# A helical minibinder against a Bifidobacterium bifidum replication protein

The target, a replication protein from Bifidobacterium bifidum or possibly one domain of it: MSDVDIKRMARSVERGQGLTANAKRNLWMVTLLNPQQNGVPAGLTPDECAEWALKHWCLNESGGLRKSRGALVAYEIAPTTGTPHLQMLMCATNSGCTAERVLKAWPAADIEVVRDFSGAVDYIYKRGEYADKAFTQIVPARAMDNELVPNPQRSRRNKEKNSDS

The starting binder, 63 residues long: DDDDDDDEDDDEESLRFFRIFVILLELNYRMYEQGEDLDPEFIEIYEELMKEFNKFLKEQDEQ

Structure prediction before any mutation:
Amino acid sequence: MSDVDIKRMARSVERGQGLTANAKRNLWMVTLLNPQQNGVPAGLTPDECAEWALKHWCLNESGGLRKSRGALVAYEIAPTTGTPHLQMLMCATNSGCTAERVLKAWPAADIEVVRDFSGAVDYIYKRGEYADKAFTQIVPARAMDNELVPNPQRSRRNKEKNSDS
Amino acid sequence: DDDDDDDEDDDEESLRFFRIFVILLELNYRMYEQGEDLDPEFIEIYEELMKEFNKFLKEQDEQ
């Protein structure tokens, strides 16, 4: 997708969301259909697709954490079509980011500003009004510095490192 | 030389938003996906931060 197309789509998103041109927001809902046809590497399992997408948003090219980025990612399979997609809550915590910036990372995605955090999280985990959806759900992956709350995956890696000989 | 962009250089208030996001997601997962009974102090932290986070989101829409 060309830069001209990305800018056009970004303006359409901004206008439909009632945003001024180049408005920055901190929290975005991102839906990517057929992820392995739209930028996610082929040959990954559902869990690996979700992890890759998390890293794609949160890590720089050297593999270090970007201080300003977080995400909640789920890999889902539509029950009637079998169509895979990534449902993603993307956080940019500095001054925020524009729709153009999100579309640059995910050119084929549908994106929208999140205005109800709890509802967005419920949608990704398929809770509340979404609980009856017959989707395959993947445990979300996060790549963040979480100094305040233990990360179960970090704890397991530390345990394996200490006990491995 | 990394792929840094201007969204990475920001004020301390934006770092607070990021940290609240991280805490809320972790505690939400532990309570609702893992069924953990959190200590009351973590429940209080979750509720206070959720109010602050929703306030941030609503204030952005009012601009």

The site centred on the target's strand residues Leu27, Gly70, Ala71, Leu72 and Cys91, together with the helical Phe117. Val121 and Tyr125 continued that helix, and basic residues such as Arg25, Arg66, Arg115 and Arg127 bordered the site. The binder brought an acidic N-terminal tail and two helices. Helix 1 laid Phe17, Phe18, Phe21, Leu24 and Leu25 across the centre, while helix 2 reached the target's Leu27 and Phe117 with Met50, Phe53 and Leu57.

All structures here were computed, and every change in binding reflects how a structure prediction model scored the interface, with nothing measured.

## Helix 1 and the central surface

Asp10→Thr + Leu24→Phe + Asn28→Ile scored far below the starting design. The binder's Asp10 had made no lasting contact, but its Leu24 had rested on target Phe117 and its Asn28 had hydrogen-bonded to target Arg127. The mutant could not be placed reliably, so crowding at 24 and the loss of a polar partner at 28 were only possible explanations.

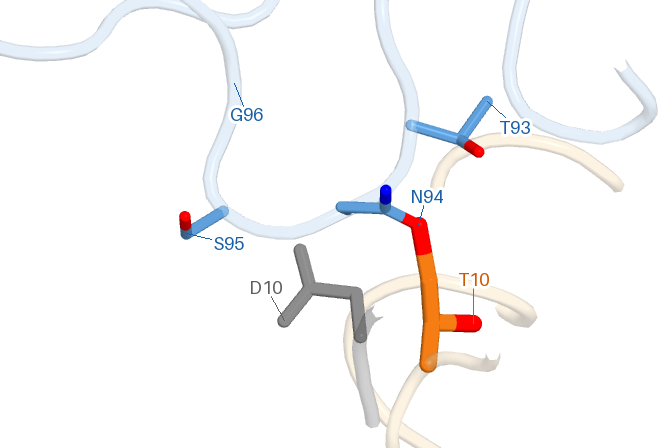
Asp10→Thr near target Thr93, Asn94 and Ser95, with the old side chain gray, the new one orange and target residues blue. In every panel, a dashed line is a polar contact in that particular model; only those that persist from model to model count as bonds in the text.

With Phe21→Leu, predicted affinity decreased sharply. The binder's ring had spanned target Leu27, Gly70, Ala71, Leu89, Cys91 and Phe117, and without it no convincing complex emerged. Leucine is also hydrophobic, so shape and size probably mattered: small residues like glycine and alanine leave a floor that a flat ring can cover.

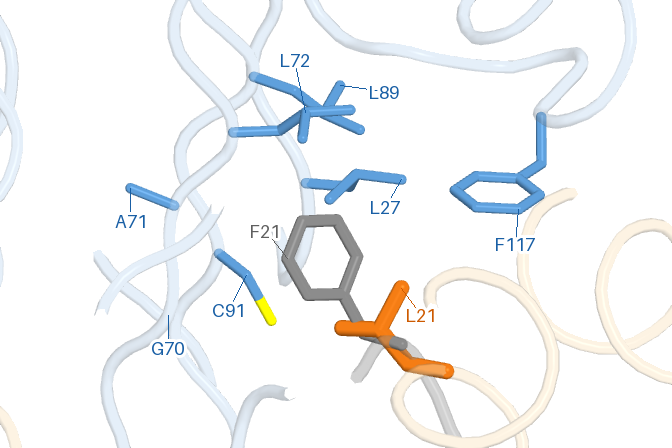
Phe21→Leu among target Leu27, Gly70, Ala71, Cys91 and Phe117.

Glu8→Lys + Asp10→Leu + Phe18→Leu was superior to the starting design by the score and became the current lead. The binder settled differently, with position 18 moving from target Ser68 and Arg69 to Thr93 and Leu148, an apolar partner well suited to leucine. Its new Leu10 lay against target Ser68, while Lys8 only brushed target Lys67 and Asn94, where Glu8 had leaned on Arg66. Binder Asn28 also gained target Val121. The benefit could not be assigned to any one mutation.

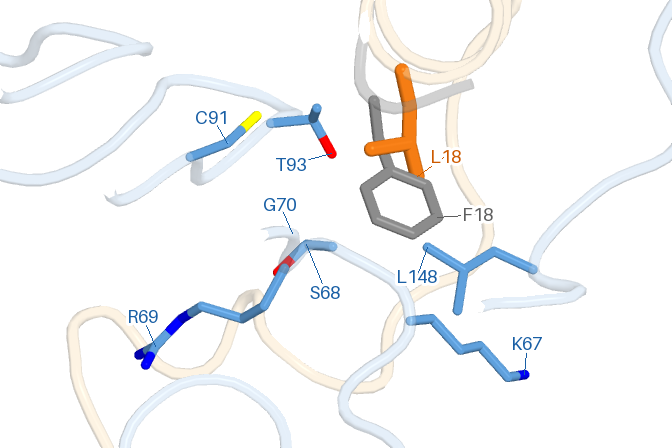
Phe18→Leu beside target Ser68, Arg69, Thr93 and Leu148.

The modelled interface deteriorated with Tyr29→Arg + Glu33→Ser + Phe53→Leu. Binder position 29 grazed target Tyr125 before and after, but Ser33 lost the contact that glutamate had made with that ring. On helix 2, Leu53 kept target Phe117 and no longer reached target Leu27. Either shortened side chain may have contributed.

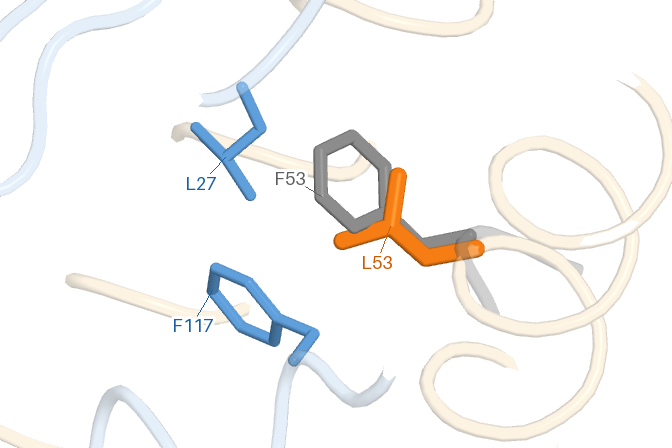
Phe53→Leu facing target Leu27 and Phe117.

Leu18→Ala was predicted to bind more weakly than the current lead. Alanine still met target Thr93 but fell short of target Leu148, and binder Asn28 lost target Val121. A methyl group seemed too small to fill this spot.

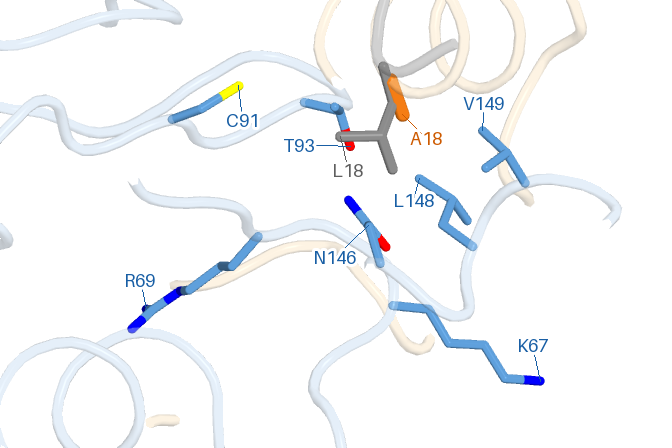
Leu18→Ala near target Thr93 and Leu148.

Leu25→Thr scored above the current lead and replaced it. Leucine had touched target Leu72 and Phe117, whereas threonine kept only Leu72. Further along the helix, binder Tyr32 gained target Val121 and Tyr125, although binder Leu18 lost target Leu148 and binder Glu33 lost Tyr125. The smaller side chain may have let the end of helix 1 settle closer to the target's helix.

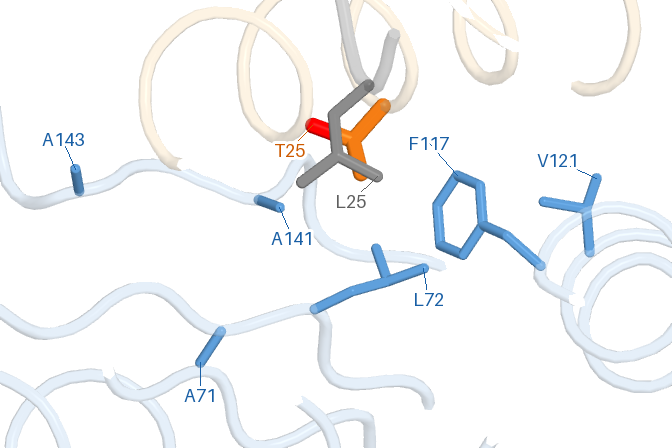
Leu25→Thr beside target Leu72, Phe117 and Val121.

## The rim and the outer contacts of both helices

Asp3→Asn + Asp6→Pro + Leu10→Tyr + Gln60→Phe was far inferior to the current lead by the score. In the binder's tail, position 3 traded target Cys97 for a hydrogen bond from its own backbone to target Ser68. Pro6 met target Asn60, and Tyr10 kept target Lys67 while exchanging Ser68 for Asn94. Binder Phe60 spread over target Lys24, Arg25, Asn26 and Ser95, but could not reproduce glutamine's hydrogen bonds to Asn26. That loss was a plausible cause, though not isolated.

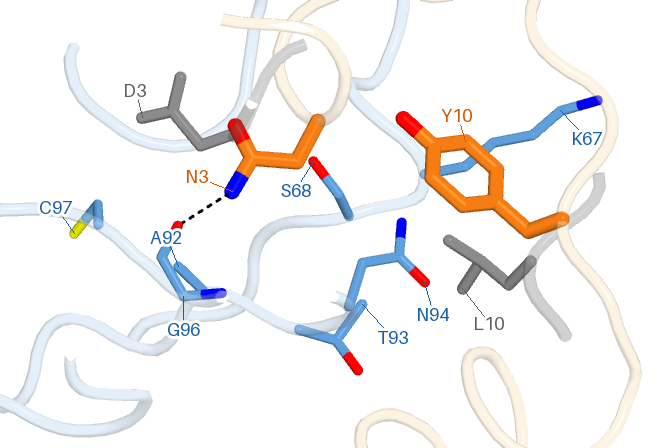
Asp3→Asn and Leu10→Tyr near target Lys67, Ser68, Asn94 and Cys97.

Glu26→Ala left predicted affinity essentially unchanged and was not kept. Neither side chain engaged the target consistently, and a new backbone hydrogen bond between binder Asp6 and target Lys67 brought no evident benefit.

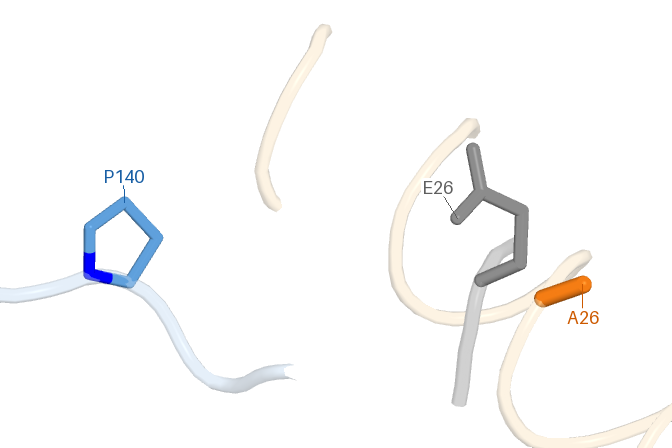
Glu26→Ala with target Pro140.

Leu18→Ala, now on the Thr25 background, scored below the current lead. The binder shifted, taking position 18 from target Thr93 to Ser68. Its Leu15 and Phe17 found new contacts, but its Ser14 lost the hydrogen bonds to target Asn94. Leucine's bulk apparently helped hold this end of the helix in position.

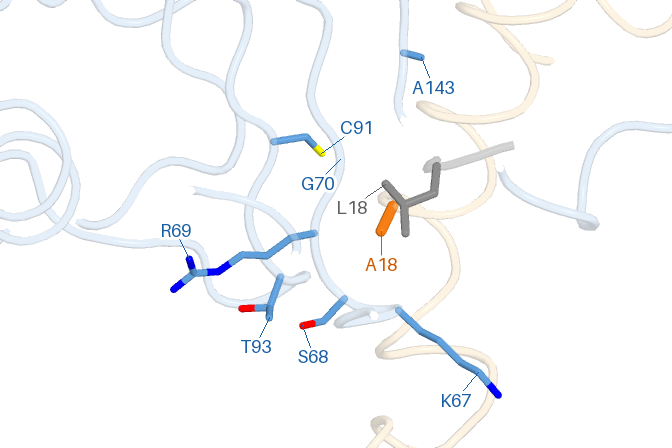
Leu18→Ala near target Ser68 and Thr93.

For Leu24→Ile + Leu57→Lys + Gln60→His + Asp61→Glu, the modelled interface deteriorated severely. No dependable arrangement was found, leaving only the old contacts to reason from. Binder Leu24 and Leu57 had both touched target Phe117, Gln60 had bonded to target Asn26, and Asp61 had formed salt bridges with target Arg25 and Arg115. Lysine at 57 looked especially suspect, since it would put a positive charge between target Leu27, Phe117 and Arg115.

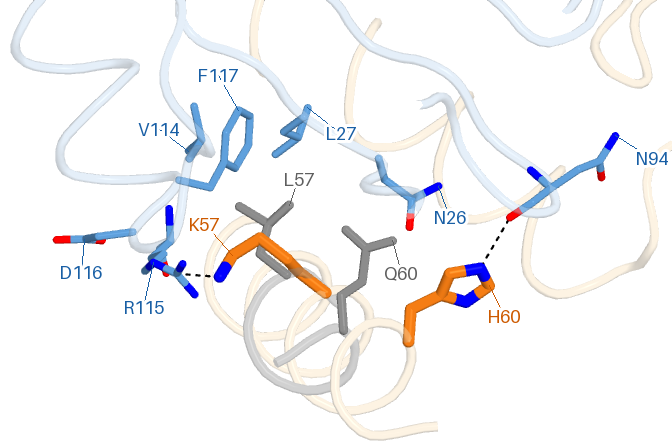
Leu57→Lys and Gln60→His near target Asn26, Leu27, Arg115 and Phe117.

Phe21→Gln + Tyr29→Lys + Gln60→Asn was predicted to bind far more weakly than the current lead, and its placement was uncertain. The binder gave up the ring at 21, the tyrosine lying against target Pro140, and the glutamine bonded to target Asn26. Given the leucine result, a polar amide at the hydrophobic position 21 could have been enough to explain the drop.

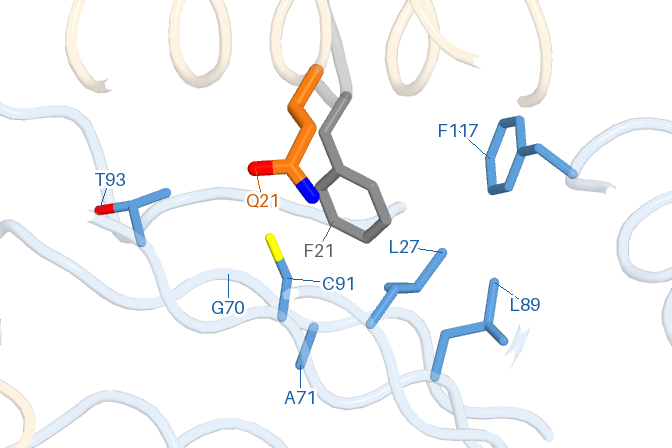
Phe21→Gln, with the mutant laid onto the earlier design's pose, among target Leu27, Ala71, Cys91 and Phe117.

Predicted affinity decreased with Leu18→Gln. In a shifted complex, the glutamine left target Thr93 for Lys67, Ser68 and Arg69, hydrogen-bonding to the Arg69 backbone. Meanwhile binder Ser14 lost its bond to the backbone of target Asn94, and binder Tyr32 lost target Val121. Taken with alanine, this suggested that position 18 needed both bulk and an apolar surface.

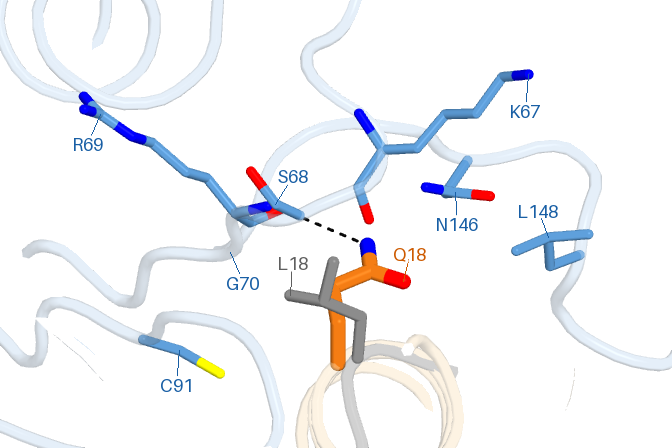
Leu18→Gln, with the old binder laid onto the new pose, beside target Lys67, Ser68 and Arg69.

Tyr32→Trp was inferior to the current lead by the score. The binder's tyrosine had fitted against target Val121, Tyr125 and Arg127, while tryptophan retained only Tyr125. The wider ring probably could not sit in the same niche, and a new hydrogen bond from binder Asn54 to target Asp116 did not compensate.

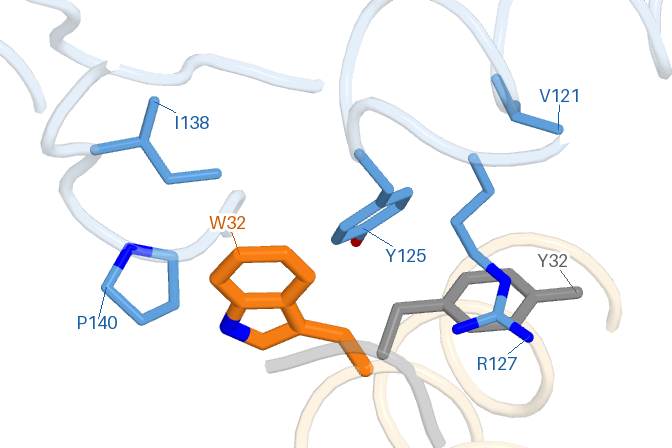
Tyr32→Trp beside target Val121, Tyr125 and Arg127.

## The acidic tail and the flanks of the core

The modelled interface improved with Asp5→Asn + Asp9→Pro + Val22→Phe + Gln60→Glu, making this mutant the current lead. Binder Val22 had scarcely reached target Ala143, whereas Phe22 lay against target Gly70, Asn146 and Val149. Binder Glu60 kept the hydrogen bond to the backbone of target Asn26, lost the one to its side chain, and set a negative charge beside target Arg25. In the tail, Asn5 lost aspartate's faint contacts and Pro9 gave up a salt bridge to target Lys67. The added packing at 22 was an attractive explanation, but it was never tested alone.

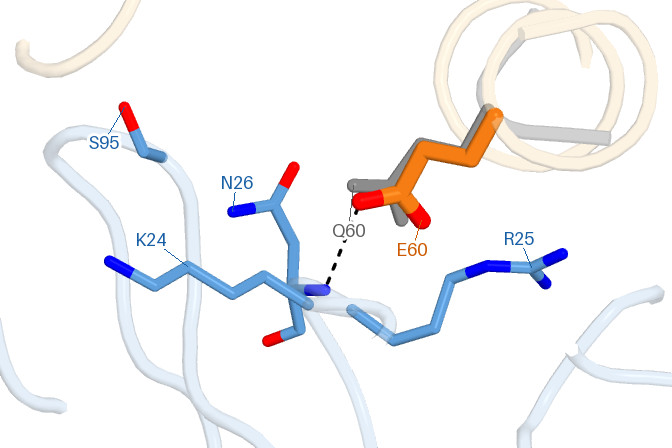
Gln60→Glu near target Lys24, Arg25 and Asn26.

Asp7→Gly scored about level with the current lead and was not adopted. Neither residue had a persistent partner, and the loss of contact between binder Asp6 and target Arg66 cost nothing noticeable.

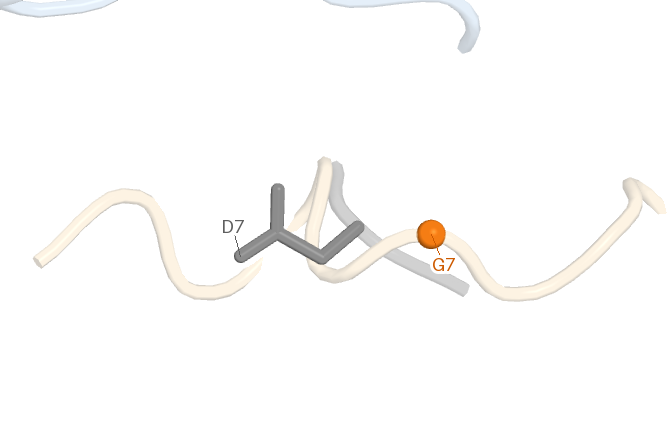
Asp7→Gly, with no target residue close enough to be drawn.

Asp6→Glu + Ser14→Ile + Phe21→Val + Glu60→Phe produced a steep decrease in predicted affinity, with no trustworthy complex. Binder Asp6, Ser14 and Glu60 had hydrogen-bonded to target Ser68, Asn94 and Asn26 respectively, and isoleucine and phenylalanine have no polar groups to offer in their side chains. Valine also removed the central ring, so several causes were possible.

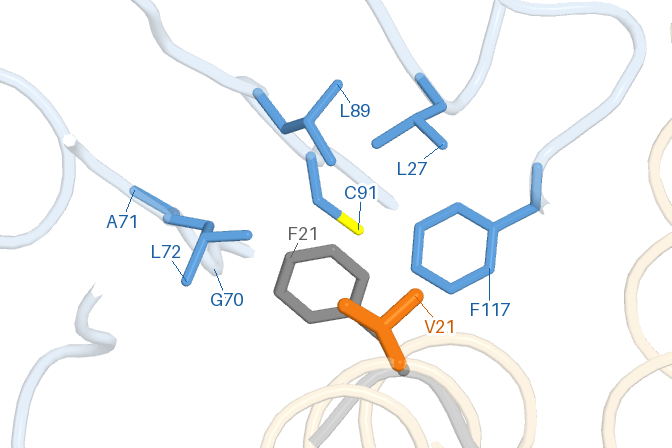
Phe21→Val, with the mutant laid onto the earlier design's pose, among target Leu27, Gly70, Cys91 and Phe117.

Asp3→Glu made no appreciable difference to the score, and the current lead stood. Aspartate had formed salt bridges with target Arg66 and Arg101, while glutamate only skimmed Arg101. Binder Glu26 gained a salt bridge to target Arg154, so these peripheral ion pairs may have been interchangeable or simply worth little.

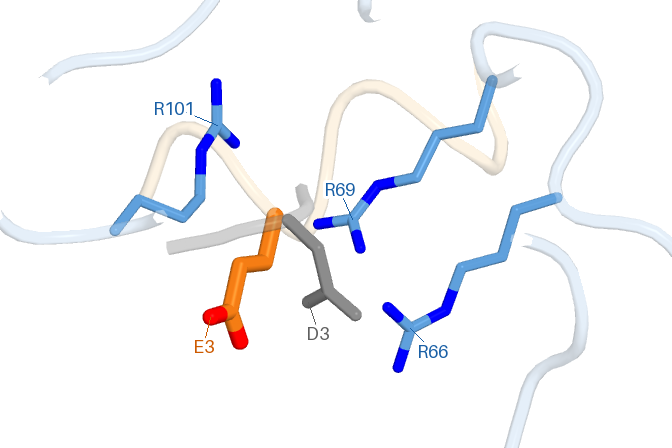
Asp3→Glu near target Arg66, Arg69 and Arg101.

Asp3→Tyr + Leu24→Tyr + Leu57→Phe scored far below the current lead. Binder Tyr3 replaced the salt bridges with packing against the same arginines and a hydrogen bond to target Arg66. Tyr24 extended beyond target Phe117 to Ser118 and Val121, and Phe57 lost target Val114. Elsewhere, binder Tyr32 lost target Val121 and Tyr125, and binder Phe53 lost target Leu27. The larger rings around Phe117 may have wedged their neighbours away.

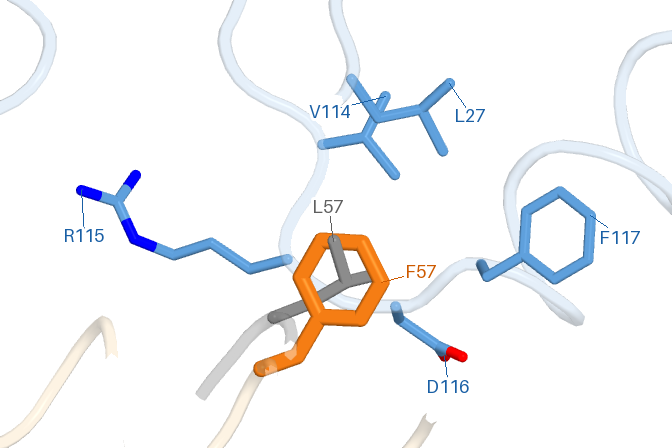
Leu57→Phe among target Leu27, Val114, Arg115 and Phe117.

Asn5→Gln was predicted to bind about as tightly as the current lead and was not carried forward. Binder position 5, previously unengaged, gained a hydrogen bond from its backbone to target Asn94, to no apparent advantage.

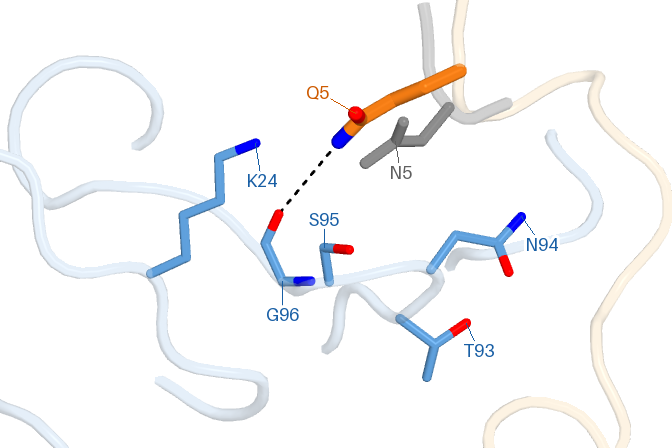
Asn5→Gln near target Thr93, Asn94 and Ser95.

## The whole interface

The best design carried Asp5→Asn + Glu8→Lys + Asp9→Pro + Asp10→Leu + Phe18→Leu + Val22→Phe + Leu25→Thr + Gln60→Glu. It scored far above the start, and its interface was predicted with confidence.

Its sequence: DDDDNDDKPLDEESLRFLRIFFILTELNYRMYEQGEDLDPEFIEIYEELMKEFNKFLKEEDEQ

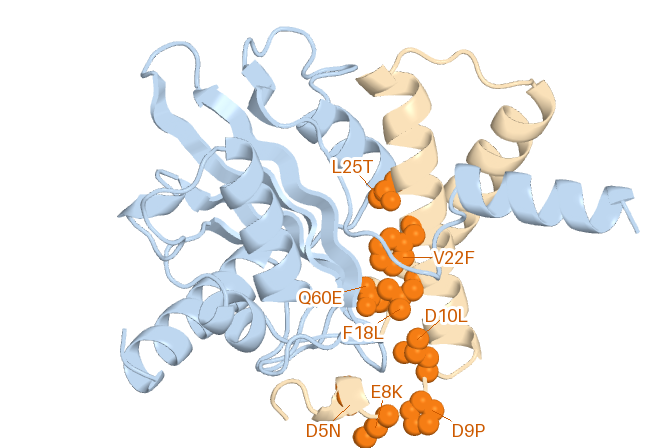
The final complex, with the target pale blue, the binder pale orange and side chains that differ from the start as orange spheres.

The predictions favored a closely fitted hydrophobic centre. Single mutations supported phenylalanine at binder position 21, between target Leu27, Gly70, Ala71, Cys91 and Phe117, and leucine at 18, beside target Thr93 and Leu148. They also favored threonine over leucine at 25, against target Leu72, and tyrosine over tryptophan at 32, against target Val121, Tyr125 and Arg127.

Combined mutants gave less certain support to binder Phe22 by target Val149, and to Leu24, Phe53 and Leu57 around target Phe117. At the rim they pointed to hydrogen-bonding side chains at binder positions 14 and 60, for target Asn94 and Asn26, and the best design retained Asp61 between target Arg25 and Arg115. Single changes at binder positions 3, 5, 7 and 26 mattered little.

The predictions argued against giving up the ring at binder position 21 or making 18 small or polar. More tentatively, they disfavored larger rings or a positive charge next to target Phe117, and phenylalanine in place of the polar partner of target Asn26.